A phenylalanine on a helix of the target, a bacterial DUF3630 family protein, lies at the heart of the binding site. Leucines, a valine and a second phenylalanine extend it into a nonpolar patch with an acidic rim.

Target sequence: MNIYQVRLDKEAVSLAIRGDIDVDRFDDFAEPLAVALDCRVLERQWGADRHQWLLDFEGCRLWLNFEFYGDVAWLASDREEDLEVLEFLASLLKPLIREEQP

Starting design, a 92-residue minibinder: SMTAEEYAGLSREERIARIREFLERVDRLVEEISSEIADLQSYMRLQIHAYYARRAIRDGGGSVEELAALAAKIEALLEKLEAILEEAQRRQ

A model of the two together, with the target as the first chain:
């Protein structure tokens, strides 16, 4: 699992994660990500144009989304109070951020 | 170091005080850690337990059992990671 950038969007209550994501092998990215974030995976959905996984971080339900033509996944919540959790998760991912190959 | 029996005898307020001391050590370690830390899993687990501890204290201090478990996990990871950081600094 390689991550190159994380970006928190406070208004959208979402955390964008750019990395090496293979649409056909999304679990190779999403499973290690869930482990690193101490999340349980509750649901895995393969839609027509995106992957959607439901994660549980200590009772906080977060949707991990990935649109098939992009290289950005995002964790999203419908609840504004979950922004604190996303801020923490963003800080937790910072040591994993790698430089892209030259 | 304290024995398991000594830890079991601490009051709730004493456990919170120990956790706050451990959280101060976590903050110092986070400032010193580089992106190339040798044990990223332990570092990330430490930050997760520290987050839970801060939330428990903020929200009402948690139960005695919860605080004891968090303190033990945080202390064990701090000792491990501080040793790794100290070794890395000696090799520079």
């Amino acid at each position: 699992m390689n991550i190159y950038q994380v970006r928190l969007d406070k208004e959208a209550v979402s955390l964008a994660i750019r990395g090496d994501i293979d649409v056909d092998r999304f679990d190779d990215f999403a499973e290690p990500l869930a482990v690193a974030l101490d999340c349980r995976v509750l649901e895995r959905q393969w839609g027509a144009d995106r992957h959607q996984w439901l994660l549980d971080f200590e009772g906080c339900r977060l949707w991990l989304n990935f649109e098939f033509y992009g290289d950005v996944a995002w964790l999203a919540s419908d609840r504004e109070e979950d922004l604190e959790v996303l801020e923490f998760l963003a800080s937790l991912l910072k040591p994993l951020i790698r430089e892209e190959q030259p | 170091s304290m024995t398991a029996e000594e830890y079991a005898g601490l009051s709730r307020e004493e456990r919170i005080a120990r956790i706050r001391e451990f959280l101060e050590r976590v903050d110092r370690l986070v400032e010193e850690i580089s992106s190339e830390i040798a044990d990223l899993q332990s570092y990330m687990r430490l930050q997760i337990h520290a987050y839970y501890a801060r939330r428990a204290i903020r929200d009402g201090g948690g139960s005695v059992e919860e605080l004891a478990a968090l303190a033990a996990k945080i202390e064990a990871l701090l000792e491990k990671l501080e040793a790794i950081l100290e070794e890395a600094q000696r090799r520079q």

The binder lays its third helix across target F88 and its neighbours F57 and L92. Each step edits the incumbent, the best design so far. All structures here are computer models, and every effect on binding is predicted from them rather than measured.

## Step 1: Y43R and Y52P

On binder helix 3, Y43 rests on target P95, while Y52 hydrogen-bonds to target D38 and touches F57 and E58. With both replaced, predicted binding is weaker, and the starting design stays. The variant cannot be placed reliably on the target. Proline probably disturbs the helix, though either edit could be responsible.

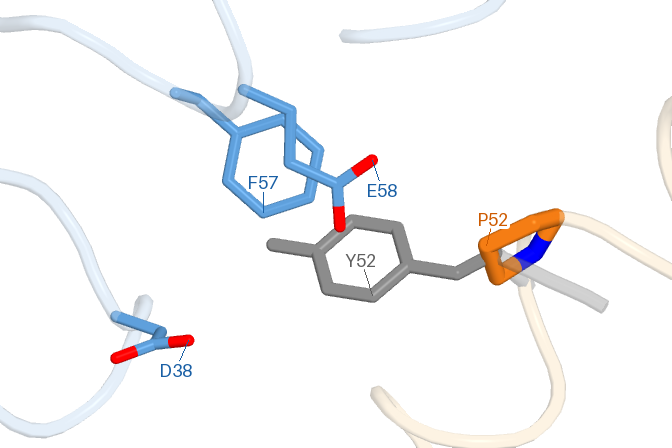
Binder edit Y52P beside target D38, F57 and E58, with the old side chain gray, the new one orange and target residues blue. Each close-up shows one of several predicted models, with close polar atoms joined by dashes; the text goes by what most predictions agree on, which may be fewer bonds.

## Step 2: S35A and R58I

Binder S35, in a loop, grazes target P95, and R58, on helix 3, forms a salt bridge with target E84. The two edits are predicted to weaken binding and are dropped. No clear binding geometry emerges. Isoleucine cannot pair with glutamate, a plausible cost that cannot be separated from the effect of S35A.

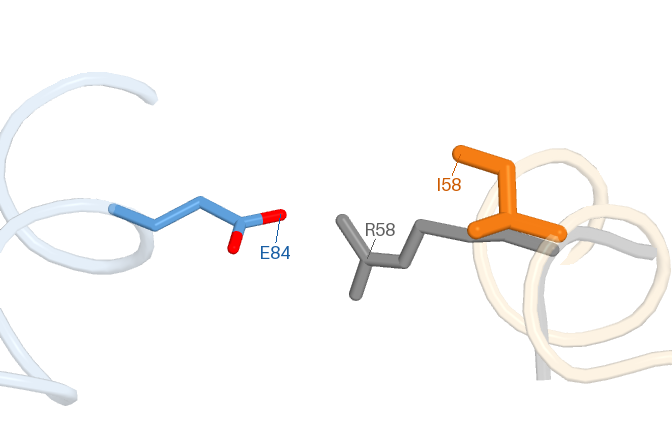
Binder edit R58I near target E84, with the variant laid onto the earlier design's pose.

## Step 3: M44W

Binder M44 nestles among target A36, L92 and L96. Tryptophan here gives weaker predicted binding, so methionine stays. The new contacts are uncertain, but a broad, rigid indole probably fits poorly where a slim, flexible chain can adapt.

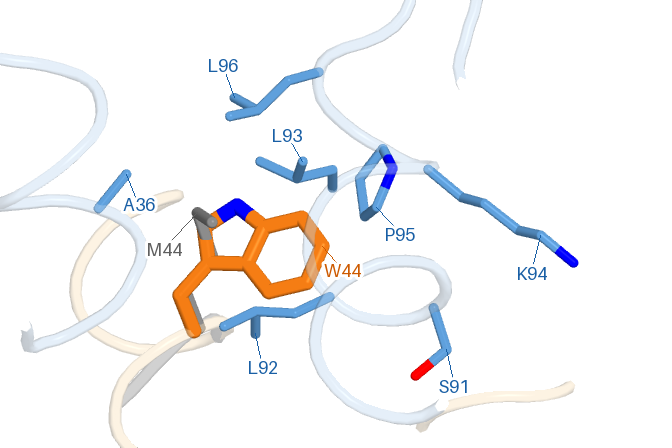
Binder edit M44W, overlaid on the earlier pose, with target residues including A36, L92, P95 and L96.

## Step 4: R45T and Y51F

Binder R45 makes a salt bridge with target D38, and binder Y51 lies against target F57 and F88. Predicted binding is much stronger, and both edits pass into a new incumbent.

F51 keeps both aromatic partners and adds target V85, while T45 has no lasting contact. Binder I48 gains target L37, and binder Y52 loses target F57. Removing the tyrosine hydroxyl may spare the cost of burying a polar group among nonpolar ones, but neither edit is tested alone, so the credit belongs to the pair.

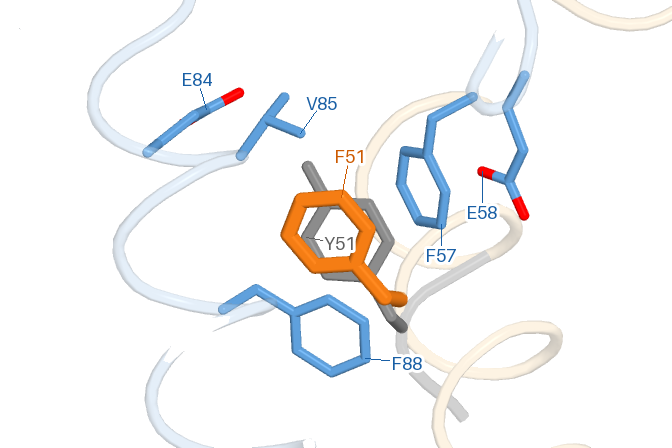
Binder edit Y51F among target F57, E58, E84, V85 and F88.

## Step 5: L40W and Y52K

In the incumbent's helix 3, L40 touches target P95 and Y52 touches target E58. These edits are predicted to weaken binding greatly, and neither is kept. W40 shifts to target L96 and K52 forms a salt bridge with E58, but binder M44 loses L96 and binder I48 loses target L37. Tryptophan may be displacing methionine, and the added charge pair apparently cannot make up for disturbed packing.

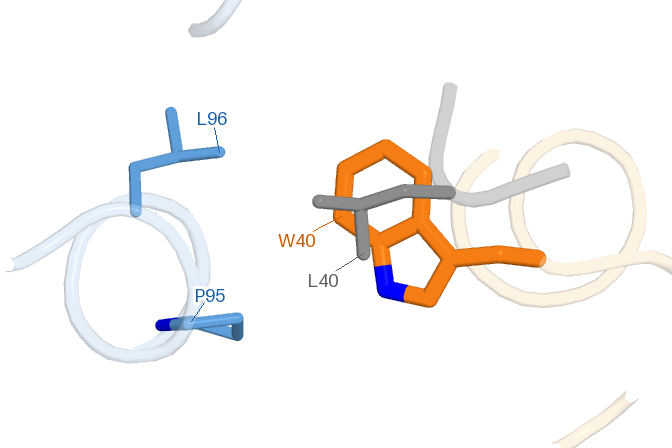
Binder edit L40W beside target P95 and L96.

## Step 6: M44W

The edit from step 3 returns, now alongside T45 and F51, with binder M44 still touching target A36, L92 and L96. Predicted binding is far weaker, and the incumbent stands. Again the model finds no dependable arrangement. A loss in both backgrounds suggests that the pocket itself is ill-suited to tryptophan.

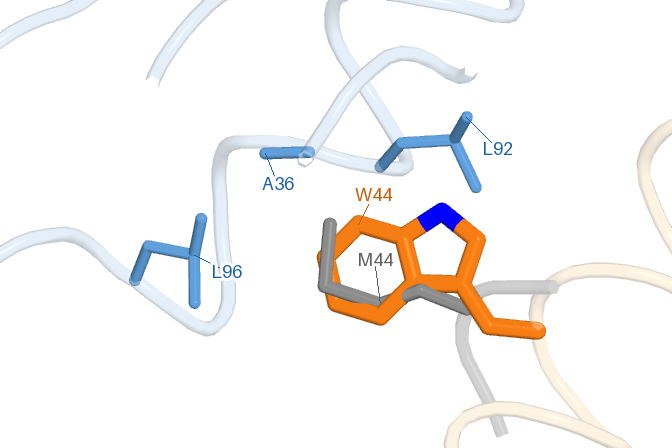
Binder edit M44W with target A36, L92 and L96.

## Step 7: R58Y

Binder R58, the salt-bridge partner of target E84, now changes alone. Tyrosine is predicted to weaken binding sharply and is rejected. The variant's placement is unresolved. Like isoleucine in step 2, tyrosine is uncharged, which suggests that this part of the rim favors a positive partner.

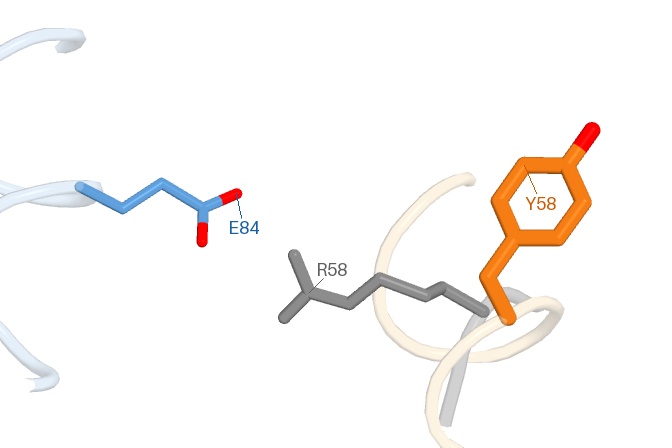
Binder edit R58Y beside target E84.

## Step 8: R15V and I37F

Binder R15 sits on helix 2 and I37 in a loop, neither in regular contact with the target. Predicted binding is essentially unchanged, so the incumbent is retained. Neither new side chain engages the target, which may explain the small effect, although binder Y52 regains target F57.

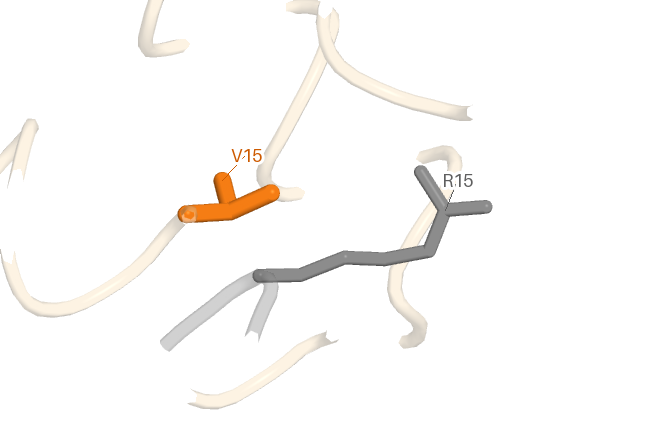
Binder edit R15V, with no target residue close enough to draw.

## Step 9: Y52A

Binder Y52 leans on target E58 and no longer has its original hydrogen bond to D38. With alanine, predicted binding is stronger, and this variant becomes the incumbent. A52 still touches E58, so a methyl group suffices for that contact. Alanine favors helices, and its small size may also let neighbouring side chains settle against the target.

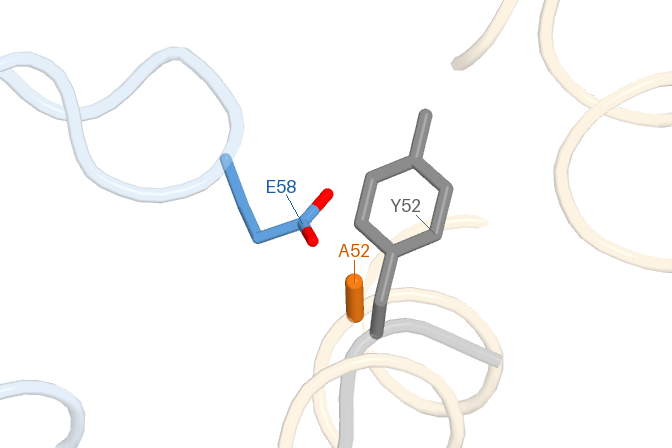
Binder edit Y52A next to target E58.

## Step 10: F51M

Binder F51 now contacts target F57, E84, V85 and F88. Methionine makes predicted binding much weaker, and phenylalanine stays. The model offers no trustworthy contacts for the variant. Since methionine is also nonpolar, the likely loss is the flat, rigid ring that fits against the target's two phenylalanines.

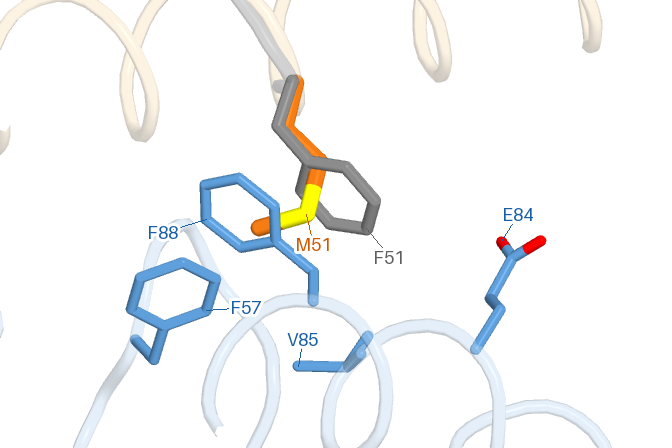
Binder edit F51M, superposed on the earlier pose, among target F57, E84, V85 and F88.

## Step 11: A52L

Binder A52 touches only target E58. Leucine is predicted to weaken binding considerably, so alanine remains. L52 reaches target F57 as well as E58, but elsewhere binder S35 loses target P95, binder I48 loses E58, and binder Q41 loses its hydrogen bond to the backbone of target A36. The branched side chain may gain its local contact by levering the helix out of position.

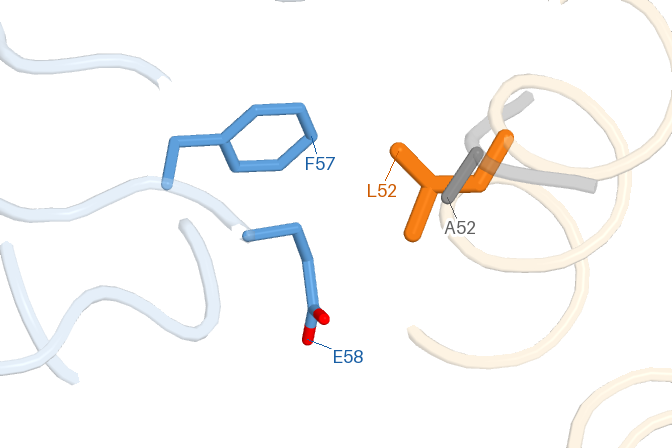
Binder edit A52L against target F57 and E58.

## Step 12: I48F

Binder I48 occupies the middle of the interface, touching target L37, F57, E58, F88 and L92. Predicted binding is far weaker with phenylalanine, and the edit is discarded. No well-defined complex results. A site so closely surrounded probably lacks room for an aromatic ring.

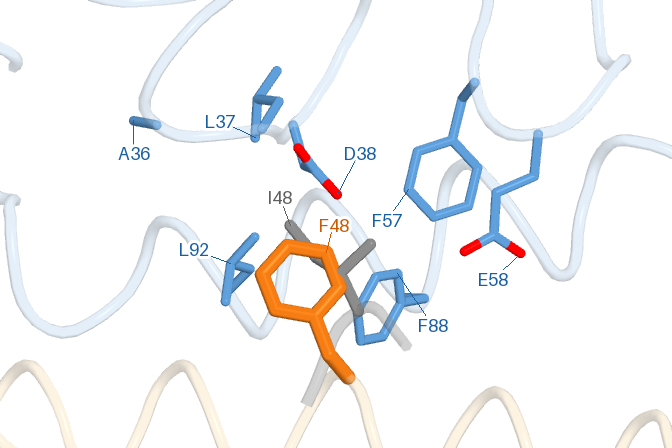
Binder edit I48F amid target A36, L37, D38, F57, E58, F88 and L92.

## Step 13: Y43P

Binder Y43 touched target P95 at the start but has no persistent contact in the incumbent. The edit is predicted to weaken binding greatly and is not kept. P43 also makes no steady contact, and binder S35 loses P95. Proline lacks the backbone hydrogen needed for helical hydrogen bonding, so it may distort helix 3 and shift the preceding loop.

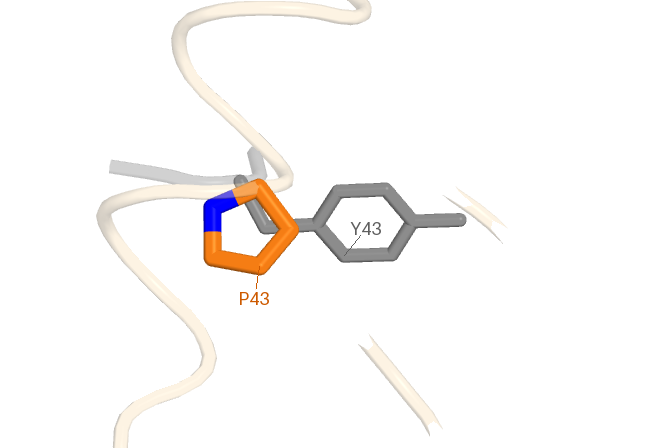
Binder edit Y43P, with no target residue near enough to show.

## Step 14: S35W and R55Y

Binder S35 rests on target P95, while R55, on helix 3, lies against target E84 and forms a salt bridge with it. Predicted binding is much weaker, leaving the incumbent in place. How the variant would dock is unclear. Crowding at the loop, loss of the positive charge, or both could account for the result.

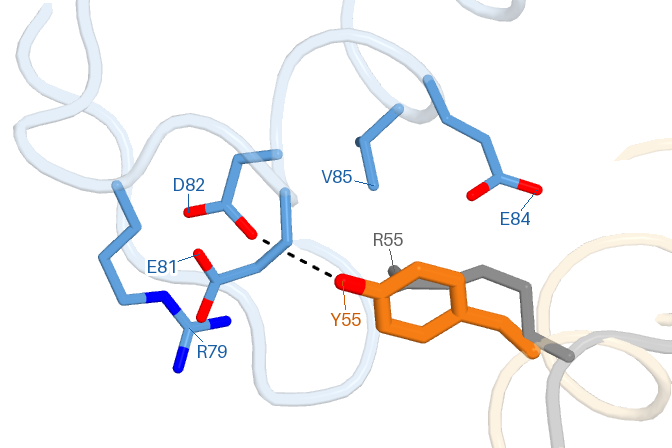
Binder edit R55Y near target R79, E81, D82, E84 and V85.

## Step 15: R55D

This edit reverses the charge of binder R55, which pairs with target E84. It is predicted to weaken binding severely, and arginine is retained. Although the new geometry is uncertain, aspartate would face target E81, D82 and E84, so repulsion probably replaces attraction.

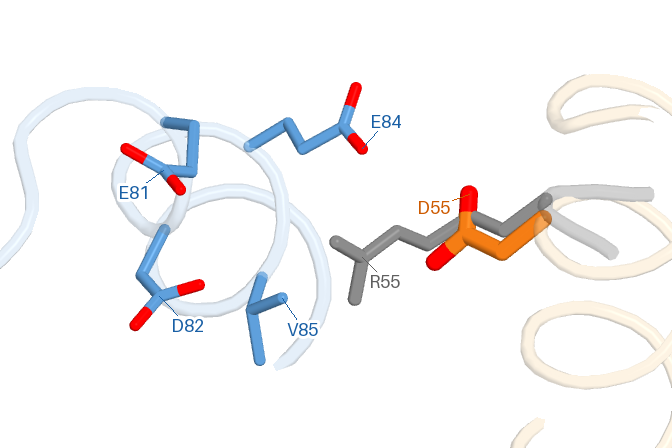
Binder edit R55D, laid onto the earlier pose, near target E81, D82, E84 and V85.

## Step 16: R15V

Binder R15, on helix 2 and without a steady target contact, is now edited alone. Predicted binding is stronger, and the variant takes over as incumbent.

V15 does not engage the target either. However, binder R55 gains a salt bridge with target D82 and a contact with V85, while approaching the like-charged target R79. The effect seems indirect, and the contacts do not reveal its cause. Step 8 included I37F and still had Y52, so either could explain the different outcome.

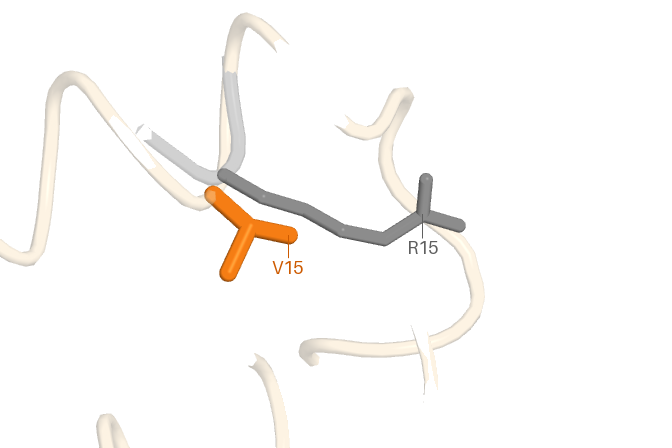
Binder edit R15V, with no target residue within drawing distance.

## What this target wants

The best design of the series carries R15V, R45T, Y51F and Y52A, and its predicted binding is much stronger than that of the start.

Final sequence: SMTAEEYAGLSREEVIARIREFLERVDRLVEEISSEIADLQSYMTLQIHAFAARRAIRDGGGSVEELAALAAKIEALLEKLEAILEEAQRRQ

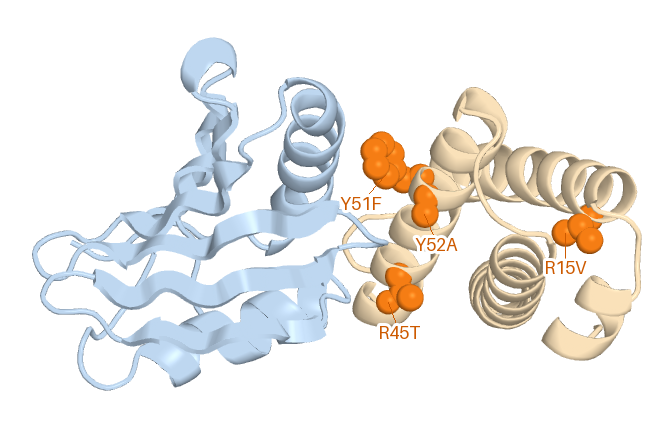
The whole final complex, with the target pale blue, the binder pale orange and side chains that differ from the start as orange spheres.

The predictions favor an unbroken helix presenting nonpolar side chains of particular shapes. Binder position 44 suits a flexible methionine against target A36, L92 and L96. Position 48 suits a compact isoleucine among target L37, F57, F88 and L92, and position 51 a phenylalanine ring against target F57, V85 and F88. Beside them, alanine fares best of the residues tried at 52.

At the rim, the predictions favor arginines at binder positions 55 and 58, both paired with target E84 and the former also with D82. Binder S35 and L40 add packing on target P95, while binder Q41 and H49 hydrogen-bond to the target's A36 backbone and E58, respectively. Away from the interface, valine is preferred to arginine at binder position 15.

In the binder, the predictions argue against bulky rings at 44 and 48, loss of the ring at 51, leucine at 52, neutral or acidic replacements for the rim arginines, and proline within helix 3. An extra contact is unlikely to help if it costs established packing elsewhere.